A glutamate on a proline-rich loop was the landmark of our site on a Rhodanobacter TonB family protein, and our binder was an antibody Fv. Every structure and binding effect that follows was inferred by computation, never observed.

Here is the target: MSTQQPMRQQVPLVPEHPEFHGHPWPLDTSGHKLQGTTLVMALVDATGSVTEACINRTSDHVELDQLAVQWLAEQHLRPASRNGVAVSGYVRMPIEFTTLPPELRTPPGYPKAYCQTRPVAELLETLTR

Here is the starting Fv: VH: EVQLVESGGGLVQPGGSLRLSCAASEFDFSKSAMSWVRQAPGKGLEWVSVIASTGQTAYADSVKGRFTISRDNSKNTLYLQMNSLRAEDTGVYYCARRADYGRFYWGQGTLVTVSS VL: DIQMTQSPSSLSASVGDRVTITCQASQDVFWRLNWYQQKPGKAPKLLIFDANLLETGVPSRFSASGSGTDFTFTISSLQPEDIATYYCHQFFGTPWTFGQGTRLEIK

The two are predicted to dock like this:
């Protein structure tokens, strides 16, 4: 059971239709964009860098899960703050790969428990084929 | 600065129709999701409908089949066609823009009264 | 549908008091929650977006915290102009839903 408590944090800027910066949208064997949501739990250090992550809920597509972690690790997030001082903290984020505009989404159920994070490079290694 | 001005409200009998308009300015209307939210007298806020920049729509169950949201990007105008109006549709209808990070900006509202 | 339970329904406080309002979501809405101020006869005004970000031009006495299902809105030192009804609003998924509102009055 996780005892981690999130501090005040900023949500990263996620464009409504992201061009995943240098990463083409993965396609299925018929050439259609893969759809899904990867729920990522990330450790954000005091500089705003993502140092650890875990897949809290898979999109059911390893290609999307890999892209979600890679993209998140490239972001500069606003770190948690304690009494005005930046500190490390955890954040859980749904990374959505959908052609449906976000304002039309019907939310799925997400697990409440946190997963155990690991260094981003190690996580990516386990996801690489 | 976001400016949204609703019009078209008024008094109508049950079963009647009204068409609301919302004139938008000071932002790129064609790239924004737009929404209608209503408030019955003395009550809280109730989402009615949304239209994406792509033209796709969604509706609250209470208005499905009776209300149609639409947009004209060449006129920077959002519309709500309301048919088969009921007394419970009475309220102030707000036009709202969904901006980045889910920042919602509201017009002043237009009153719709459905009464015999 | 995601239900938003806002507490309290009404609140009376003195100028200078710290005021706290809470919202609880029936399921995880992450950071997709806003706080609005609505004065009688006026449209809602955005104060806080994405759970804890202060909108431009909003005084620093307003703040908010929380994520997931439990959210808190705070006025650090109540001012006479803060008389209004306050609403939380989840926009994580349709139907977007609002708390029932908290009417704030000055003693």
């Amino acid at each position: 059971m996780s005892t981690q408590q999130p501090m005040r944090q900023q949500v990263p800027l996620v464009p409504e239709h992201p061009e995943f910066h240098g990463h083409p949208w993965p396609l299925d064997t018929s050439g259609h964009k893969l759809q899904g949501t990867t729920l990522v739990m990330a450790l954000v250090d005091a500089t705003g860098s993502v140092t650890e992550a875990c897949i809290n809920r898979t999109s059911d597509h390893v290609e999307l899960d890999q892209l979600a972690v890679q993209w998140l690790a490239e972001q500069h997030l606003r770190p948690a703050s304690r009494n005005g001082v930046a500190v490390s903290g955890y954040v859980r984020m749904p990374i959505e790969f959908t052609t449906l505009p976000p304002e039309l989404r019907t939310p799925p159920g997400y697990p409440k428990a946190y997963c155990q994070t690991r260094p981003v490079a190690e996580l990516l290694e386990t996801l690489t084929r | 600065e976001v400016q949204l001005v609703e019009s078209g409200g008024g008094l109508v009998q049950p079963g009647g129709s009204l068409r609301l308009s919302c004139a938008a300015s000071e932002f790129d209307f064609s790239k924004s999701a737009m929404s209608w939210v209503r408030q019955a007298p003395g009550k809280g806020l109730e989402w009615v409908s949304v239209i994406a920049s792509t033209g796709q729509t969604a509706y609250a169950d209470s208005v499905k089949g009776r209300f149609t949201i639409s947009r004209d990007n060449s006129k920077n105008t959002l519309y709500l066609q309301m048919n088969s109006l009921r007394a419970e549709d009475t309220g102030v209808y707000y036009c709202a823009r969904r901006a980045d990070y889910g920042r919602f900006y509201w017009g002043q509202g237009t009153l719709v009264t459905v009464s015999s | 549908d995601i239900q938003m339970t806002q507490s309290p329904s009404s609140l009376s406080a003195s100028v200078g008091d710290r005021v706290t309002i809470t919202c609880q979501a029936s399921q995880d809405v992450f950071w997709r929650l806003n706080w609005y101020q609505q004065k009688p006869g006026k449209a809602p005004k955005l104060l806080i977006f994405d759970a804890n970000l202060l909108e431009t031009g909003v005084p620093s006495r307003f703040s908010a915290s929380g994520s997931g299902t439990d959210f808190t809105f705070t006025i650090s030192s109540l001012q006479p102009e803060d008389i209004a009804t306050y609403y939380c609003h989840q926009f994580f998924g349709t139907p977007w839903t609002f708390g029932q509102g908290t009417r704030l009055e000055i003693k």

Numbering runs sequentially along each chain. H: and L: mark the binder's heavy and light chains, and unprefixed residues belong to the target. That glutamate, Glu103, began surrounded by H:Ala33, H:Val50, H:Ala52, H:Arg98 and L:Trp96.

We begin with L:Phe30→Val + L:Thr94→Phe, which was probably far looser than the starting design. L:Phe30, in CDR-L1, had nestled among Leu39, Arg92, Pro94 and Tyr110, while L:Thr94, in CDR-L3, made a backbone hydrogen bond with Arg105. The variant could not be placed reliably. Valine may have underfilled its patch, or phenylalanine crowded the loop.

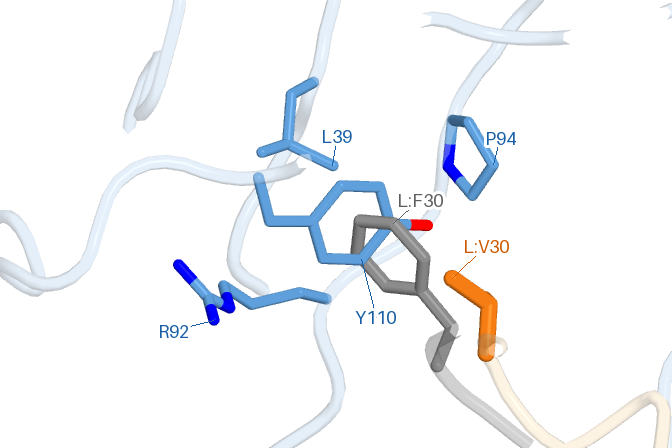
L:Phe30→Val is shown with the old side chain gray, the new one orange, and the target's Leu39, Arg92, Pro94 and Tyr110 blue. Here and below, any dashes link polar atoms that lie close in one sampled model; the text counts only contacts that most of the models share.

With H:Val50→Phe + H:Ser53→Gly installed, the model predicted a much inferior binder, with no dependable placement. Both positions lay in CDR-H2, the valine against Glu103 and the serine just grazing it. Perhaps a ring left the glutamate too little room, or glycine loosened the loop.

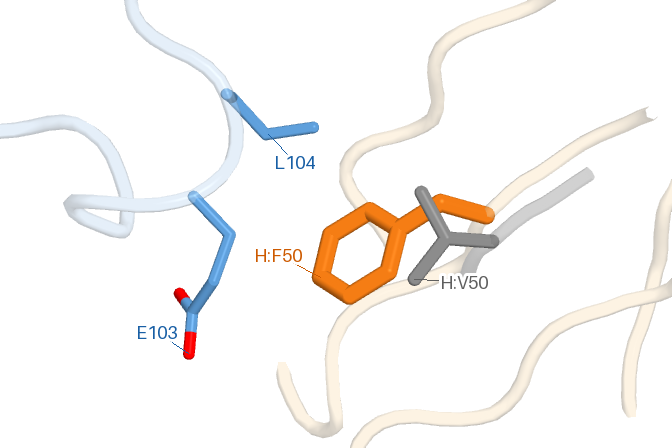
H:Val50→Phe is shown with Glu103 and Leu104.

After L:Phe30→Gln + L:Trp31→Leu, predicted binding deteriorated sharply. This removed both the ring beside Tyr110 and the tryptophan resting on Val11, and no convincing complex emerged. The lost aromatic surface was a plausible cause, though we could not divide the blame.

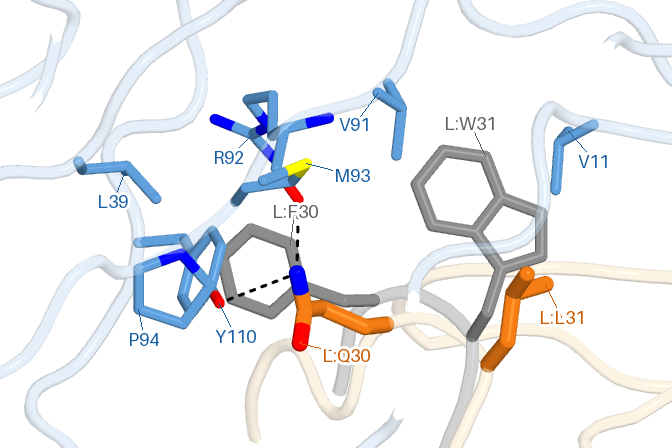
L:Phe30→Gln + L:Trp31→Leu is shown with Val11, Leu39, Pro94 and Tyr110.

Applied to the running best, H:Ala33→Gln + L:Leu53→Phe strongly disfavored binding in the model, leaving the arrangement uncertain. The CDR-H1 alanine had touched Glu103, and the CDR-L2 leucine had only brushed Arg78. Both side chains grew, so crowding was a reasonable suspicion.

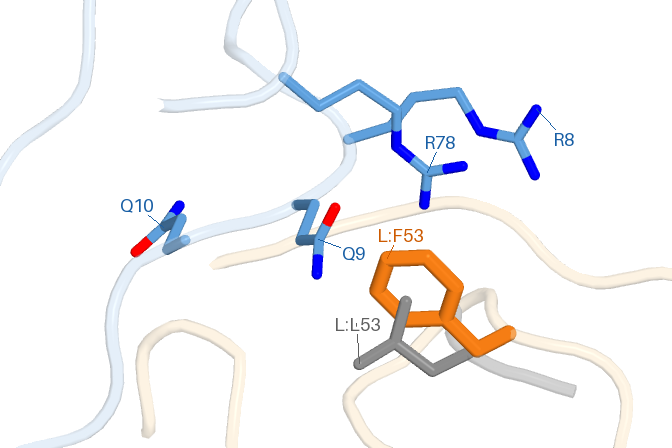
L:Leu53→Phe is shown with Arg8, Gln10 and Arg78.

With L:Gly93→Ser + L:Thr94→Val, contact with the target was expected to strengthen. The glycine had skimmed Arg105 and Pro107, whereas serine settled against Pro107. Valine kept the backbone bond to Arg105 and added contact with Leu104. It has threonine's shape with a methyl for the hydroxyl, which presumably suited a leucine neighbor. Elsewhere, L:Trp31 reached Pro12, L:Asn52 met Val11 and L:Leu53 closed on Arg78. This design became the running best.

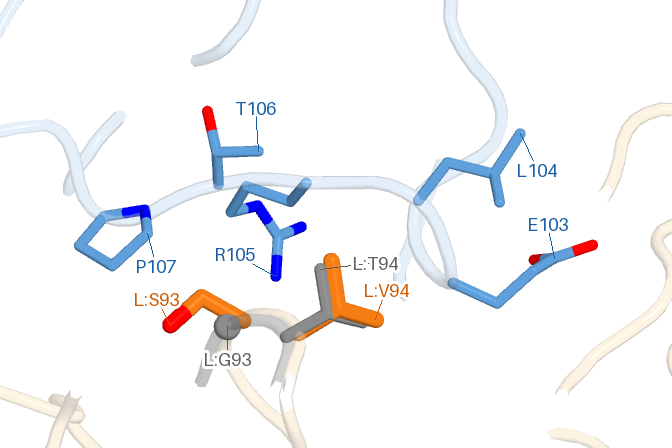
L:Gly93→Ser + L:Thr94→Val is shown with Leu104, Arg105 and Pro107.

The predicted affinity conferred by H:Gly102→Arg + L:Leu53→Trp trailed far behind that of the running best. The CDR-H3 glycine had lain at the edge of Glu16, and the leucine against Arg78. Arginine near glutamate sounds attractive, but no credible complex formed, possibly because these large side chains did not fit.

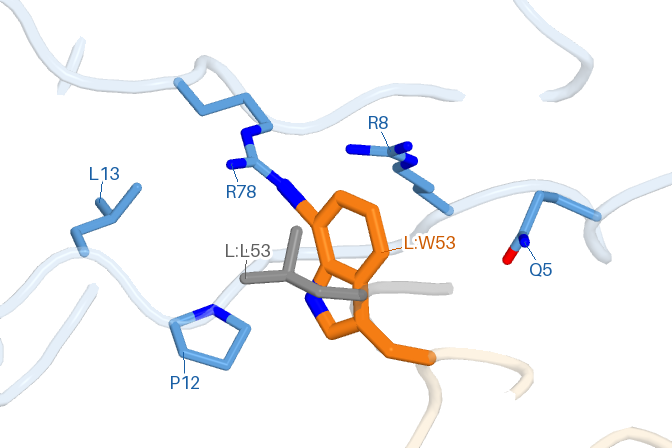
L:Leu53→Trp is shown with Arg8, Pro12, Leu13 and Arg78.

Next came H:Arg98→Met + L:Ser93→Arg, probably much looser than the running best. H:Arg98, in CDR-H3, had formed a salt bridge with Glu16 and leaned on Pro102 and Glu103. Methionine could offer no charge, while the new arginine replaced a small contact with Pro107. The placement became unreliable, and either edit could have been responsible.

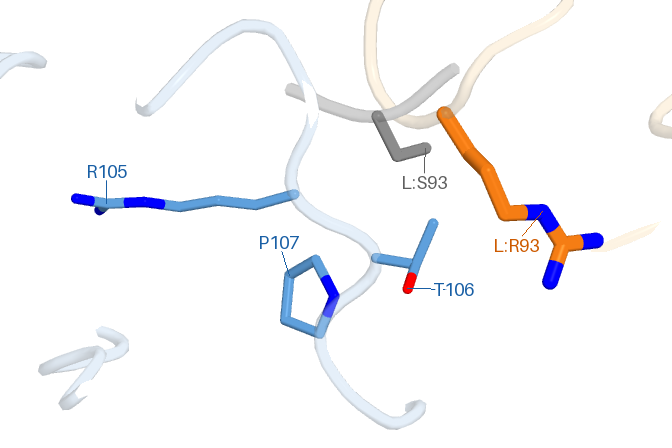
L:Ser93→Arg is shown with Arg105, Thr106 and Pro107.

H:Tyr101→Leu + L:Phe91→Asp gave what was computed to be a far inferior binder, without a trustworthy structure. The tyrosine had covered Leu13 and Val14, and the phenylalanine had lightly touched Glu16. Leucine offered less surface, and aspartate may have been repelled by that glutamate.

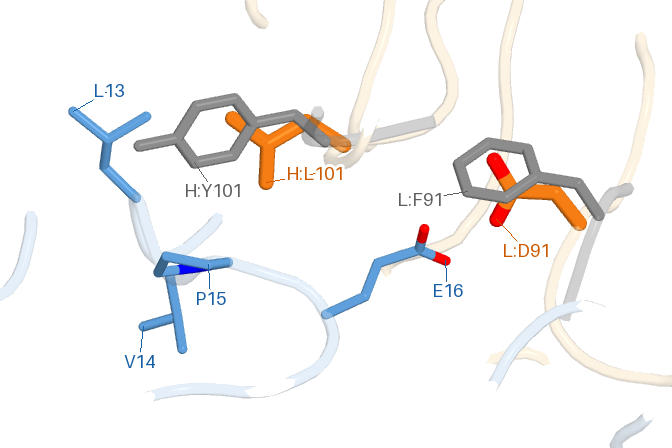
H:Tyr101→Leu + L:Phe91→Asp is shown on the earlier design's pose, with Leu13, Val14 and Glu16.

Modelled binding after H:Ser53→Arg + L:Ser93→Asp deteriorated greatly. The serines had sat near Glu103 and against Pro107, respectively, and the variant found no secure position. Neither the nearby Glu103 nor Arg105 rescued these complementary charges, perhaps because both spots suited small, neutral residues.

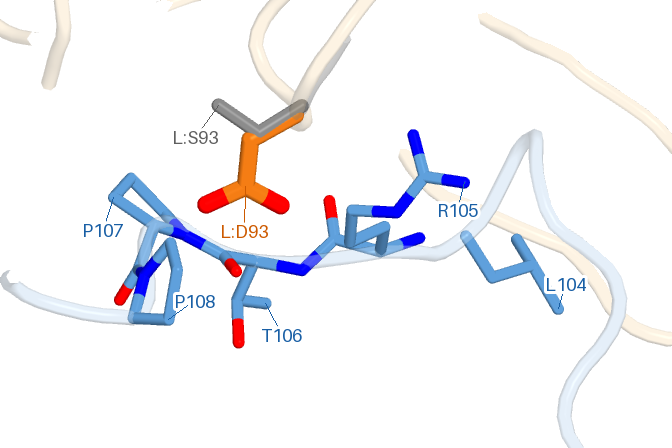
L:Ser93→Asp is shown on the earlier design's pose, with Arg105 and Pro107.

Applied to the running best, L:Trp31→Phe + L:Trp96→Thr favored binding in the prediction. L:Trp31 had spanned Val11, Pro12, Met93 and Pro94, while the smaller ring lay on Val11 and Val91. L:Trp96 had pressed on Glu103, and threonine made no lasting contact. However, H:Arg98 gained a salt bridge to Glu103, H:Tyr101 donated or accepted a backbone hydrogen bond at Glu16, and L:Phe91 settled against Glu16, although L:Leu53 left Arg78. Removing bulk may have let the charges pair up. Both edits were carried forward.

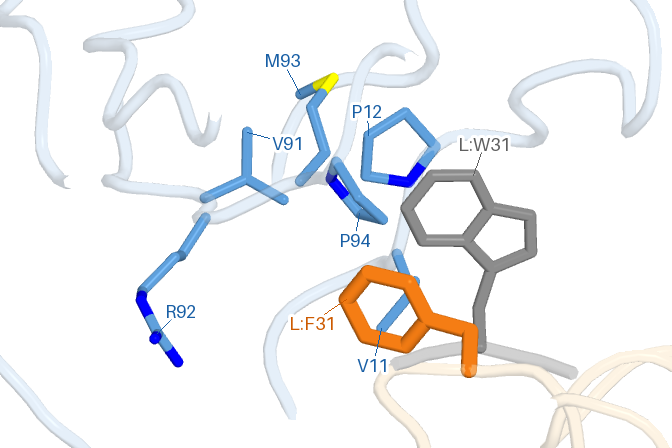
L:Trp31→Phe is shown with Val11, Pro12, Val91, Met93 and Pro94.

With L:Leu53→Asn + L:Ser93→Gly, binding was expected to persist about unchanged. Leucine had by now rested on Leu13, whereas asparagine only skirted Val11, Pro12 and Arg78. Glycine relaxed the contact with Pro107. The H:Arg98 bridge to Glu103 and a backbone bond from H:Gly102 to Glu16 disappeared, perhaps offset by H:Tyr101 reaching Pro12 and L:Phe31 reaching Leu13. The running best stayed.

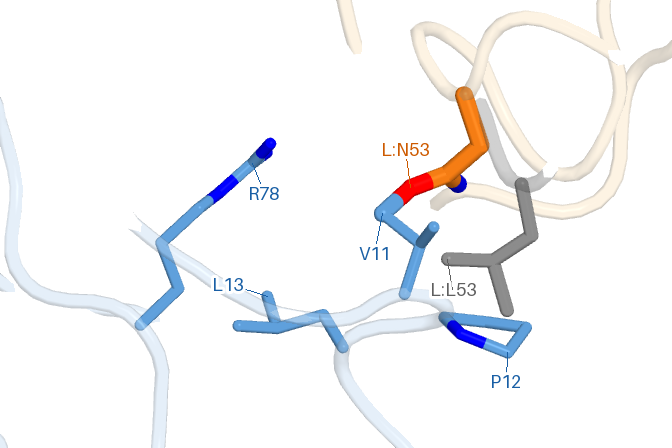
L:Leu53→Asn is shown with Val11, Pro12, Leu13 and Arg78.

The computed affinity from H:Arg98→Lys + L:Asn52→Asp fell below that of the running best. Lysine still bridged Glu16 and Glu103 but lost Pro102. In CDR-L2, aspartate exchanged asparagine's contact with Arg8 for a salt bridge to Arg78. The backbone bonds from H:Tyr101 and H:Gly102 to Glu16 vanished, which may have outweighed that gain.

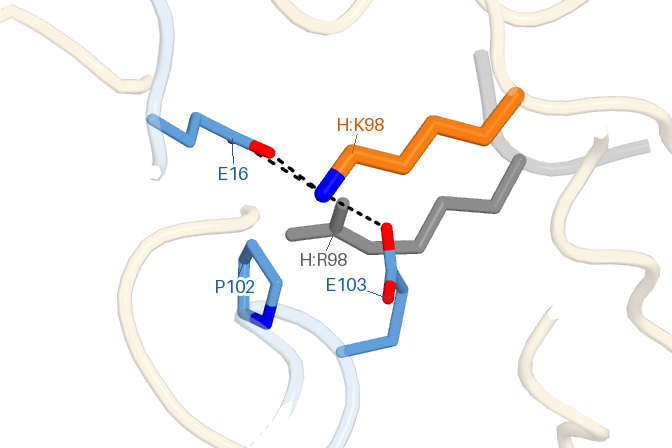
H:Arg98→Lys is shown with Glu16, Pro102 and Glu103.

H:Arg98→Lys + L:Phe91→Tyr was probably looser than the running best. Here lysine held Glu103 but let go of Glu16 and Pro102, and tyrosine lost phenylalanine's contact with Glu16. A new salt bridge from L:Arg32 to Glu96 apparently did not compensate. Arginine's broad, flat tip may have suited this space better, though lysine was never tried alone.

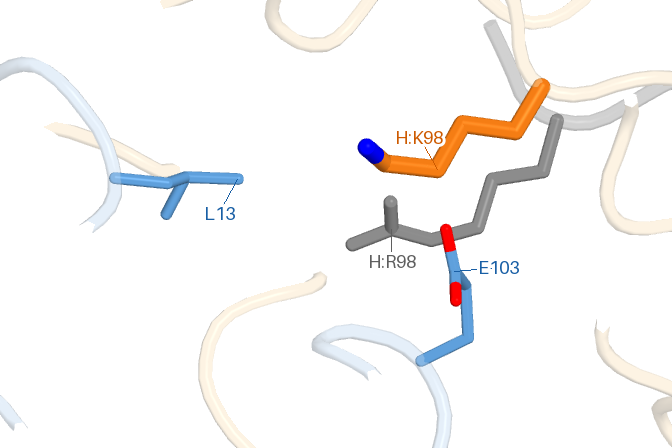
H:Arg98→Lys is shown with Leu13 and Glu103, the old binder laid onto the new pose.

With H:Tyr101→Trp + L:Leu53→Asp installed, we had a predicted inferior binder. Tryptophan still covered Leu13, Val14 and Pro15, but lost the backbone bond to Glu16. Aspartate gave up Leu13 for a salt bridge with Arg78. H:Gly102 also released Glu16, H:Arg98 lost its bridge to Glu103, and L:Val94 no longer leaned on Arg105, suggesting a shift across the interface.

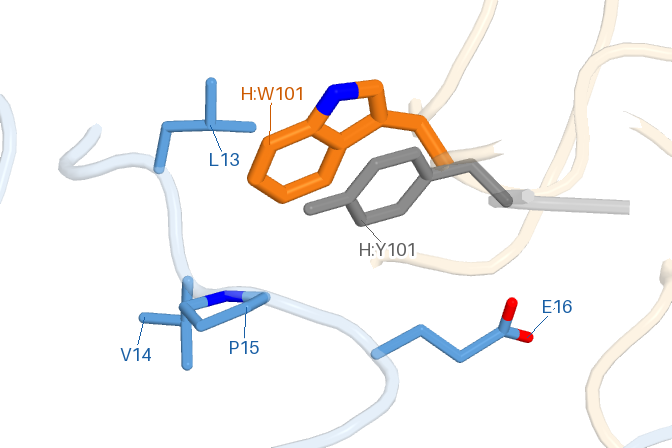
H:Tyr101→Trp is shown with Leu13, Val14, Pro15 and Glu16.

The overall best therefore carried L:Trp31→Phe + L:Gly93→Ser + L:Thr94→Val + L:Trp96→Thr. It was predicted to bind far better than the start, with a confidently modelled interface.

Here is its sequence: VH: EVQLVESGGGLVQPGGSLRLSCAASEFDFSKSAMSWVRQAPGKGLEWVSVIASTGQTAYADSVKGRFTISRDNSKNTLYLQMNSLRAEDTGVYYCARRADYGRFYWGQGTLVTVSS VL: DIQMTQSPSSLSASVGDRVTITCQASQDVFFRLNWYQQKPGKAPKLLIFDANLLETGVPSRFSASGSGTDFTFTISSLQPEDIATYYCHQFFSVPTTFGQGTRLEIK

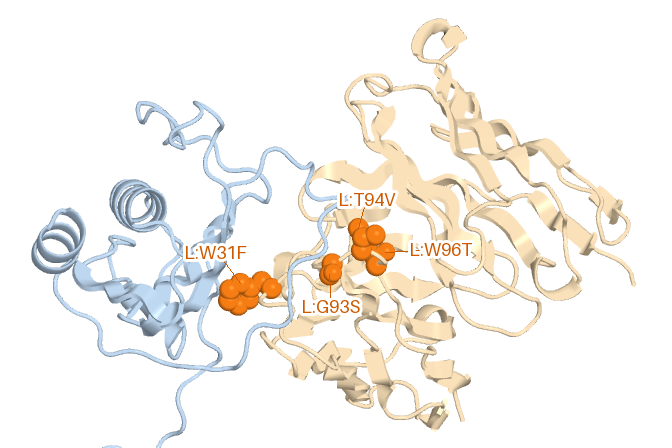
The final complex is shown with the target pale blue, the binder pale orange and the changed side chains as orange spheres.

So what did this target want? Remembering that every edit came with a partner, the predictions favored arginine at H:98, bridging Glu16 and Glu103, with compact neighbors at H:33, H:50 and L:96. They favored H:Tyr101 along Leu13 to Pro15, with its backbone and that of H:Gly102 bonded to Glu16, and L:Phe91 alongside. The nonpolar patches suited phenylalanines at L:30 and L:31, while L:Phe92 lay on Pro107 and Tyr110 and L:Asp28 paired with Arg92. The stretch from Leu104 to Pro107 suited a small neutral residue at L:93 and valine at L:94.

The predictions discouraged replacing H:Arg98, adding bulk around Glu103 or at L:53, putting a charge at L:93, and pursuing a salt bridge to Arg78 at the expense of the bonds to Glu16.